# Fitting a helical minibinder to a sand fly MD-2-related protein

The surface covered by this binder ran from a hydrophobic patch of strands and turns, along exposed backbone, to a short acidic helix. It belongs to an MD-2-related lipid-recognition domain-containing protein from sand flies (Phlebotominae).

Target sequence: MFKYLIFAAFLPAIFANTNGVTSCSGNPPLPAQTSVLGCSQTPCNIKLGERTGIDIVFQAPRDITNFRPKARAYVLGIGIDHALPDDIVNGACNNLSAGECPIPAGTVVEYNFELLVSSSYPPTNNIDVDISLIDQNDNVIVCSRIRINAIR

Starting binder, 91 residues: NAKLRALLILYFVLQMIIALLEEGAKHPHQGGYQERIIATAEDTLRIVRRKLRNNEFDPEDVRPVRELFEEAKRVFERFLRDSREYQHNHQ

Binder helix 1 lay across target L76, I78 and I80 and the loop carrying S118, S120, Y121 and P122. Binder helix 2 followed the target from D81 to V89. Each design below was made from, and compared with, the best one so far, called the baseline. All structures and binding verdicts here come from computation rather than experiment.

## The rim at target D86 and S118

Q30H+G32K was predicted to be strongly deleterious. In the baseline, binder loop residue Q30 rested against target D86, and G32, near the start of helix 2, made a backbone hydrogen bond to it. The model could not place the variant reliably. Lysine may have crowded a site suited to glycine, but the two mutations were not separated.

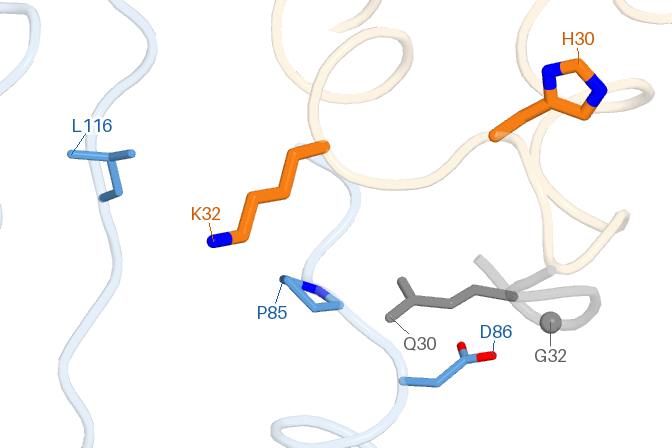
Q30H+G32K laid onto the baseline pose near target P85, D86 and L116, with old side chains gray, new ones orange and target residues blue. Throughout, dashed lines are the polar contacts of just the one model drawn; some don't hold up in repeat predictions, and the text doesn't count them.

G31Y+R36I came out far behind in the prediction. Binder R36 had formed a salt bridge with target D86, hydrogen-bonded to the L84 backbone and touched V89, whereas isoleucine only met target A83. Binder Y31 gained a backbone hydrogen bond to target D86, and Q30 reached target P85. Losing the arginine probably outweighed these gains, though the tyrosine may also have cost something.

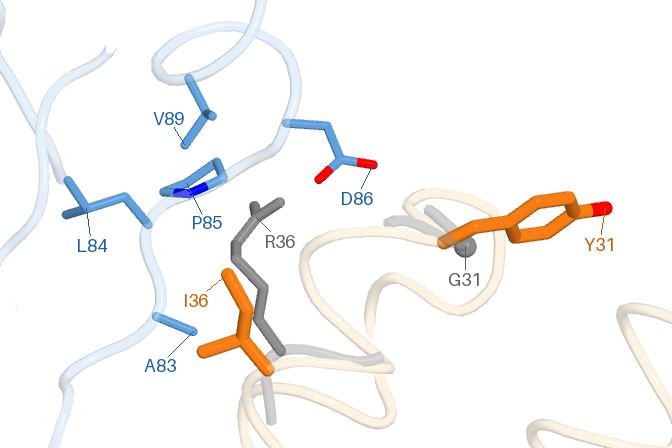
G31Y+R36I beside target A83, L84, P85, D86 and V89.

With Y33L, predicted affinity was much lower. Binder Y33, on helix 2, had lain against target A83, L84 and P85 while making a backbone hydrogen bond to D86. No dependable pose emerged with leucine, which suggests that it could not replace the broad face of the ring.

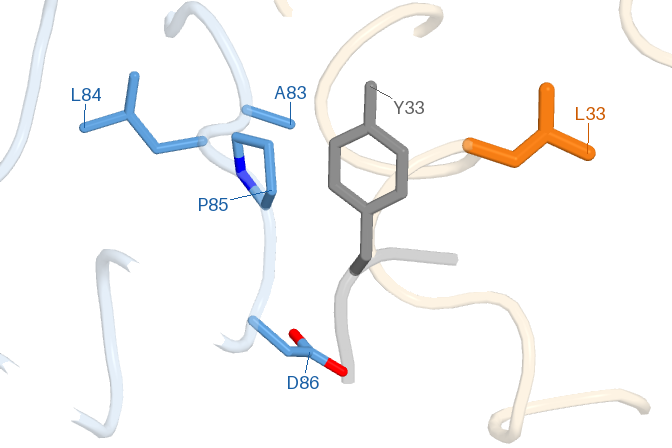
Y33L superimposed on the baseline pose, with target A83, L84, P85 and D86.

E23T, on helix 1, underperformed badly in silico. The glutamate had touched and hydrogen-bonded to target S118, and the variant's placement was uncertain. Threonine may be too short to reach the serine, and its branched side chain is also less suited to a helix.

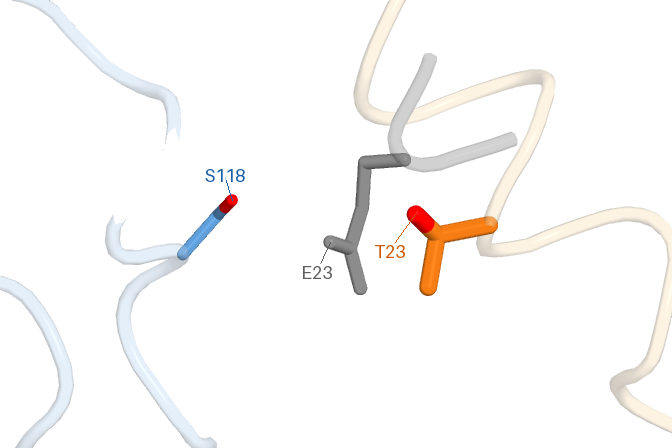
E23T laid onto the baseline pose beside target S118.

F12W+Q30R was far less likely to bind, by the model. On helix 1, binder F12 had only grazed target V75 and L76, while tryptophan packed against target V75, P122, T124 and I127. Arginine at binder position 30 kept little of the glutamine's contact with target D86. Either mutation could be responsible, and broader packing at one site did not ensure a better design.

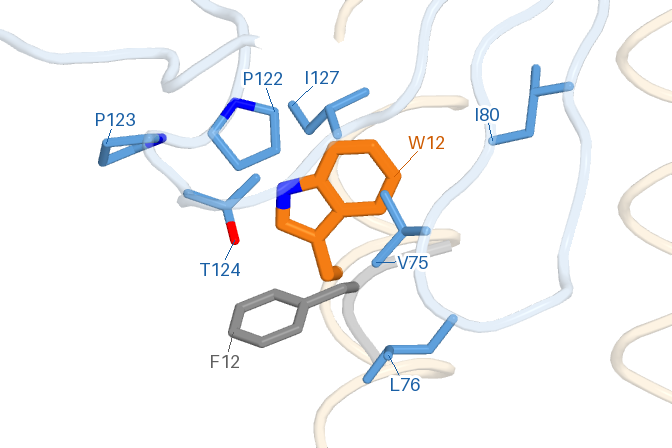
F12W among target residues including V75, L76, P122, T124 and I127.

R36V produced a large drop in predicted affinity. It removed the arginine that bonded to target D86 and the L84 backbone, and left no trustworthy pose. As a single mutation, it implicated binder R36 directly. Valine presumably lacked both the reach and the charge for this acidic site.

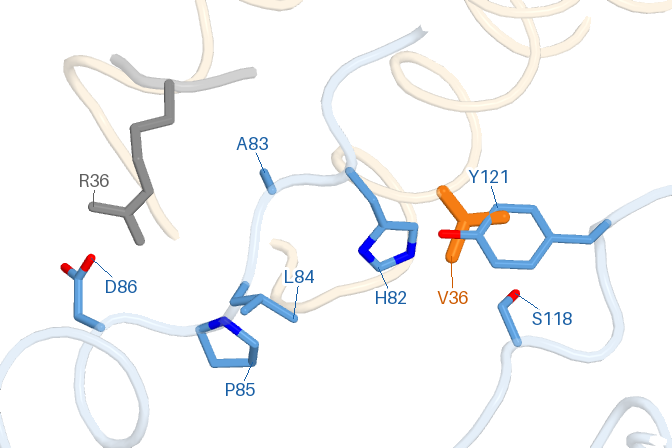
R36V overlaid on the baseline pose near target A83, L84, P85 and D86.

## The center, around target D81, A83 and Y121

L20F+E22R fell far behind in the prediction. Both helix 1 residues had made only glancing contacts, L20 with target D81, A83 and Y121, and E22 with target S120. The variant could not be positioned with confidence. A bulky ring may fit poorly here, but such light contacts do not settle the cause.

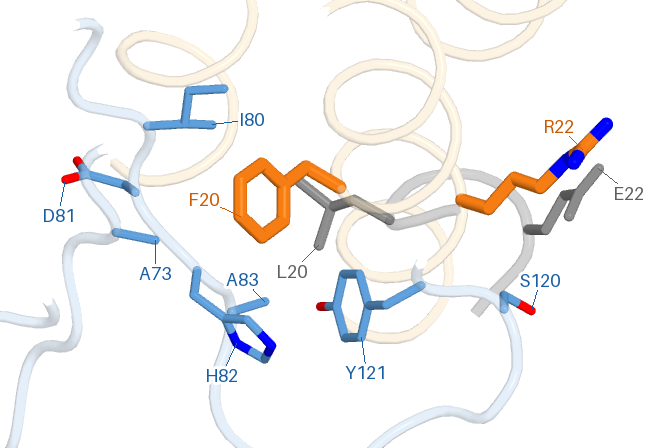
L20F+E22R with target residues including D81, A83, S120 and Y121.

L20Q was predicted to be strongly beneficial. Where leucine had hardly engaged, glutamine hydrogen-bonded to the backbone of target D81 and A83 and packed against H82 and Y121. An amide can both donate and accept hydrogen bonds, so it probably satisfied backbone groups that leucine could not. Elsewhere, binder R5 gained contact with target L76, and binder F12 with target V75 and P122, while binder V13 and E23 lost their packing against target I78 and S118, respectively. This design became the baseline.

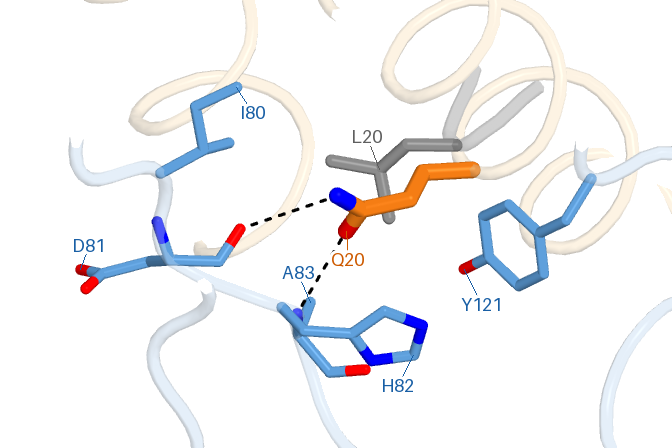
L20Q facing target I80, D81, H82, A83 and Y121.

Predicted affinity was lower for L10Y+M16Q, which was set aside. On helix 1, L10 had brushed target I78, but tyrosine found no lasting partner. Binder M16 had lightly touched target A73, Y121 and P122, and glutamine settled against Y121. Binder T40 gained target I80, while binder K51 lost target I78. A polar residue at position 16 may suit these hydrophobic surroundings poorly, although neither mutation was tested alone.

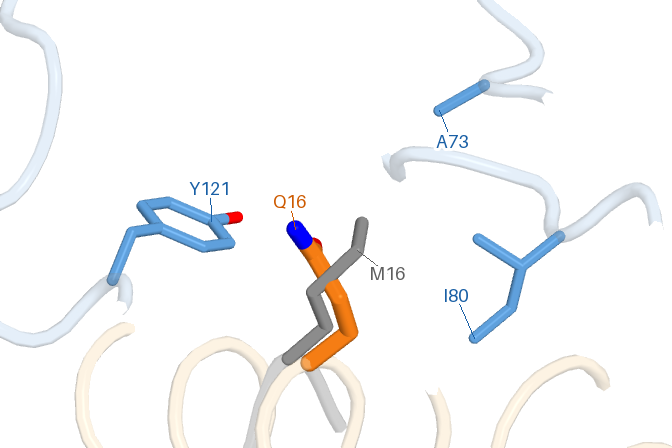
M16Q next to target A73, I80 and Y121.

## Helix 1 over target L76, I78 and I80

I9A outperformed the baseline in silico. Isoleucine had contacted target V75, L76 and I78. Alanine kept L76 and I78, and binder V13 regained its contact with target I78. The smaller, helix-favoring side chain may have let helix 1 sit more snugly on the patch. I9A was carried forward with L20Q.

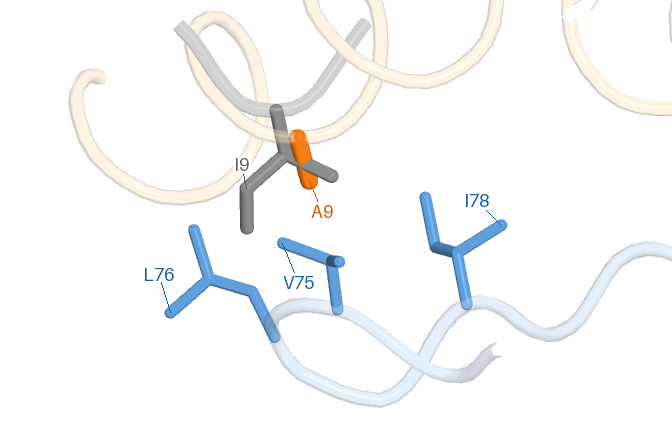
I9A against target V75, L76 and I78.

A6L was predicted to be neutral and was not kept. Binder A6 had no consistent target contact, and leucine only skimmed target I78. Binder M16 also gained packing against target P122, without evident benefit.

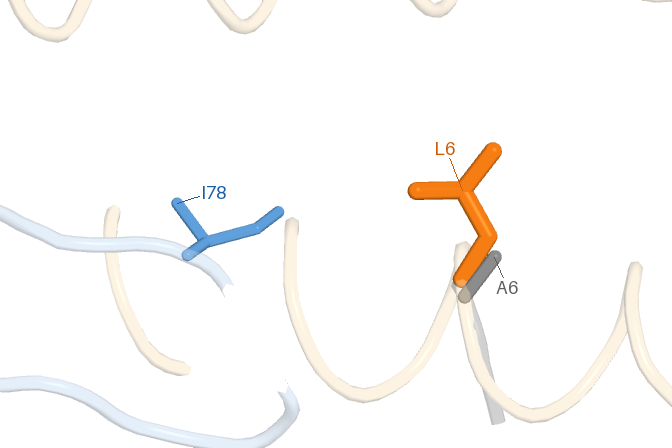
A6L near target I78.

I17L came out level in the prediction, leaving the baseline unchanged. Binder I17 had no regular partner on the target, and leucine scarcely reached target I80. The position seemed too peripheral for this change of shape to matter.

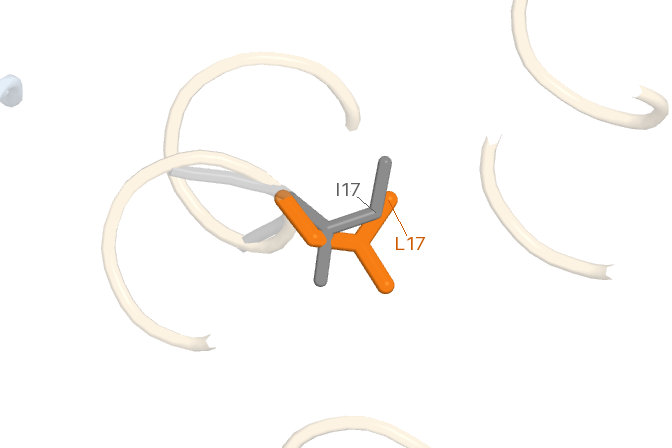
I17L, with no target residue close enough to be drawn.

With L10I, predicted affinity stayed about the same, and the baseline stood. Both side chains just brushed target I78, so moving the branch point apparently changed little.

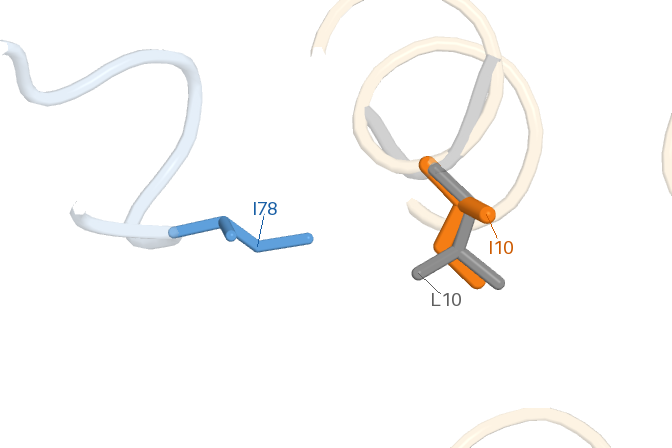
L10I alongside target I78.

## The two flanks, at target D86 and V75

R36L underperformed in silico and was dropped. Leucine made only faint contact with target A83 and L84, giving up the D86 salt bridge, the L84 backbone hydrogen bond and the V89 packing. Like the valine and isoleucine designs, it suggested that hydrophobic bulk cannot replace arginine's polar interactions here.

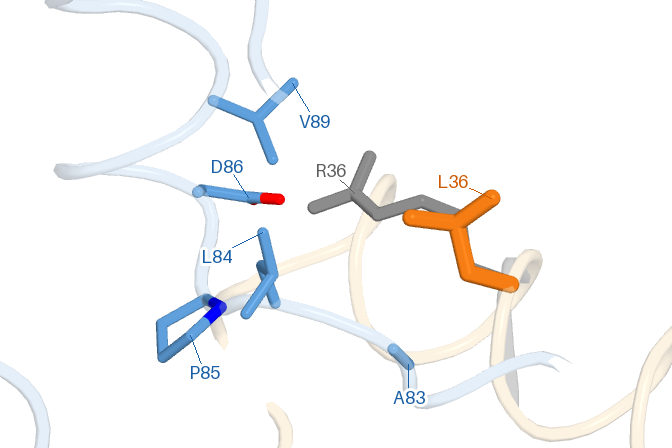
R36L with target A83, L84, P85, D86 and V89.

F12I+G31K was more likely to bind, by the model. In this baseline, binder F12 packed against target V75, P122, T124 and I127, of which isoleucine retained V75 and T124. Meanwhile, binder V13 and M16 both gained target V75, and M16 also gained target P122. Binder K31 kept the backbone hydrogen bond that glycine had made to target D86. A smaller residue 12 may have let its neighbors close in, and lysine may complement the acidic helix, but neither can be credited alone. Both joined the baseline.

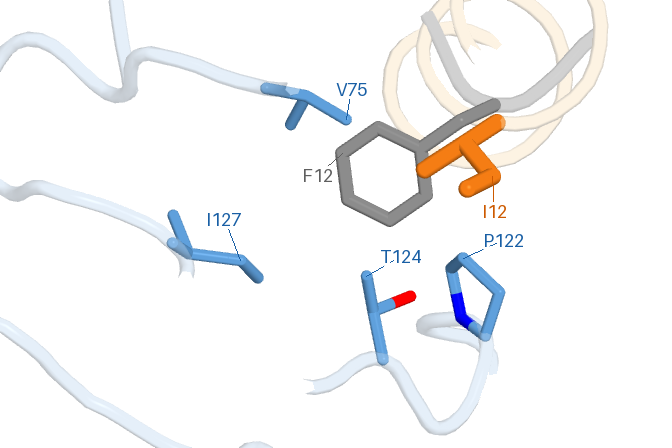
F12I amid target V75, P122, T124 and I127.

## Along the target from L76 to A83

R5Q made no appreciable difference to predicted affinity and was not retained. Near the start of binder helix 1, arginine and glutamine alike only grazed target L76, so the charge seemed dispensable.

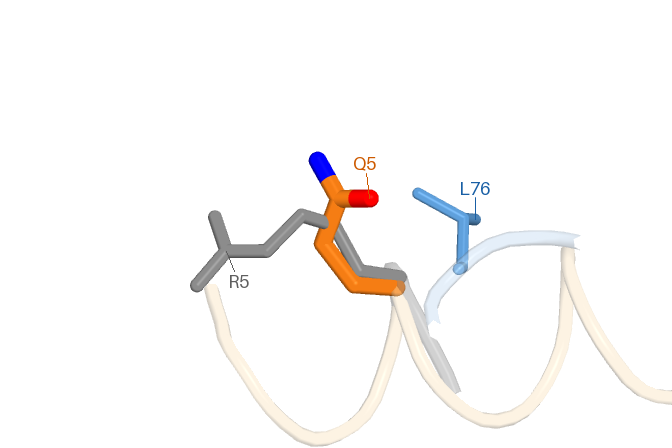
R5Q beside target L76.

A9G+E77R performed on a par with the baseline in silico. Glycine loosened binder position 9's contact with target L76 and I78, while position 77, on binder helix 3, had no stable target contact in either form. Binder I17 gained target I80, but V13 lost target V75, T44 lost target I80, and T40 lost its hydrogen bond to the target D81 backbone. These shifts do not readily explain the even result. Neither mutation was kept.

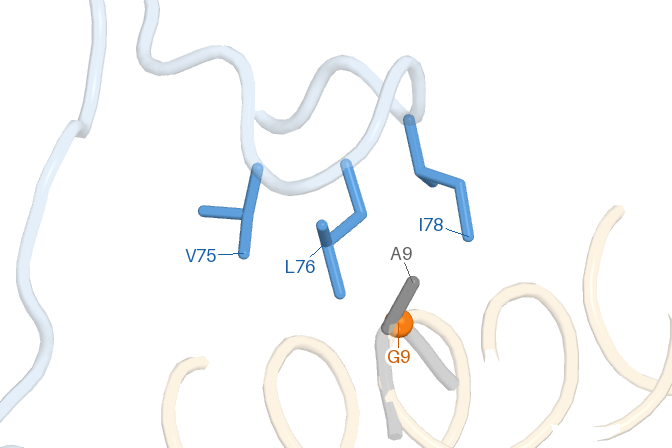
A9G over target V75, L76 and I78.

For Q20T, the prediction was neutral. Threonine gave up glutamine's hydrogen bonds to the target D81 and A83 backbone and its contact with H82, and hydrogen-bonded to target Y121 instead. One polar arrangement apparently substituted for another. The baseline kept Q20.

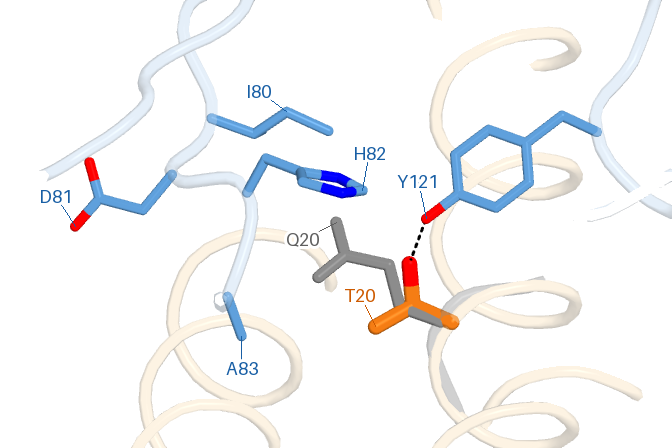
Q20T facing target I80, D81, H82, A83 and Y121.

## The whole interface

The best design was I9A+F12I+L20Q+G31K. Its predicted affinity was far higher than that of the starting binder, and its interface was modelled with confidence.

Final sequence: NAKLRALLALYIVLQMIIAQLEEGAKHPHQKGYQERIIATAEDTLRIVRRKLRNNEFDPEDVRPVRELFEEAKRVFERFLRDSREYQHNHQ

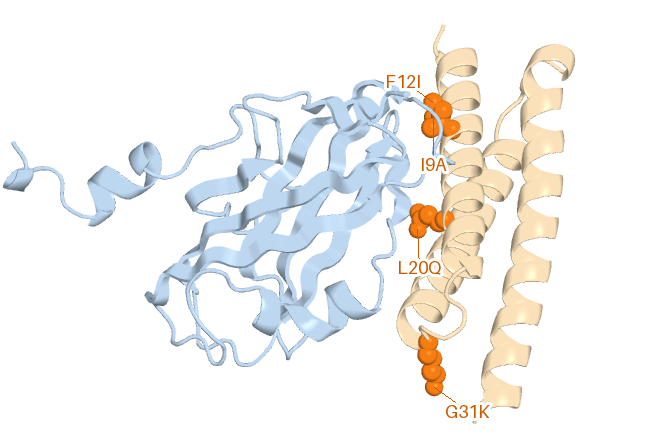
The final complex, with the target pale blue, the binder pale orange and side chains that differ from the start as orange spheres.

Around target D86, the predictions favored a long, positive side chain at binder position 36, an aromatic ring at 33, and backbone hydrogen bonds from positions 31 to 33. Aliphatic replacements for R36 or Y33 fared poorly. So did designs altering Q30 or G32, though only paired mutations tested them.

At the center, the predictions favored a hydrogen-bonding residue at binder position 20, with glutamine and threonine about equal and leucine worth avoiding. Binder T40 supplied a further bond to the target backbone. Replacing binder E23 with threonine was costly in the starting design, although E23 was not among the final contacts.

Over target V75, L76, I78, I80 and P122, the preferred binder face was hydrophobic and modest in bulk, built from A9, I12, V13 and M16. Alanine did better than isoleucine at position 9, while swaps at fringe positions 5, 6, 10 and 17 gained nothing. Overall, the predictions favored compact nonpolar side chains on this patch, polar partners for the exposed backbone, and arginine facing target D86.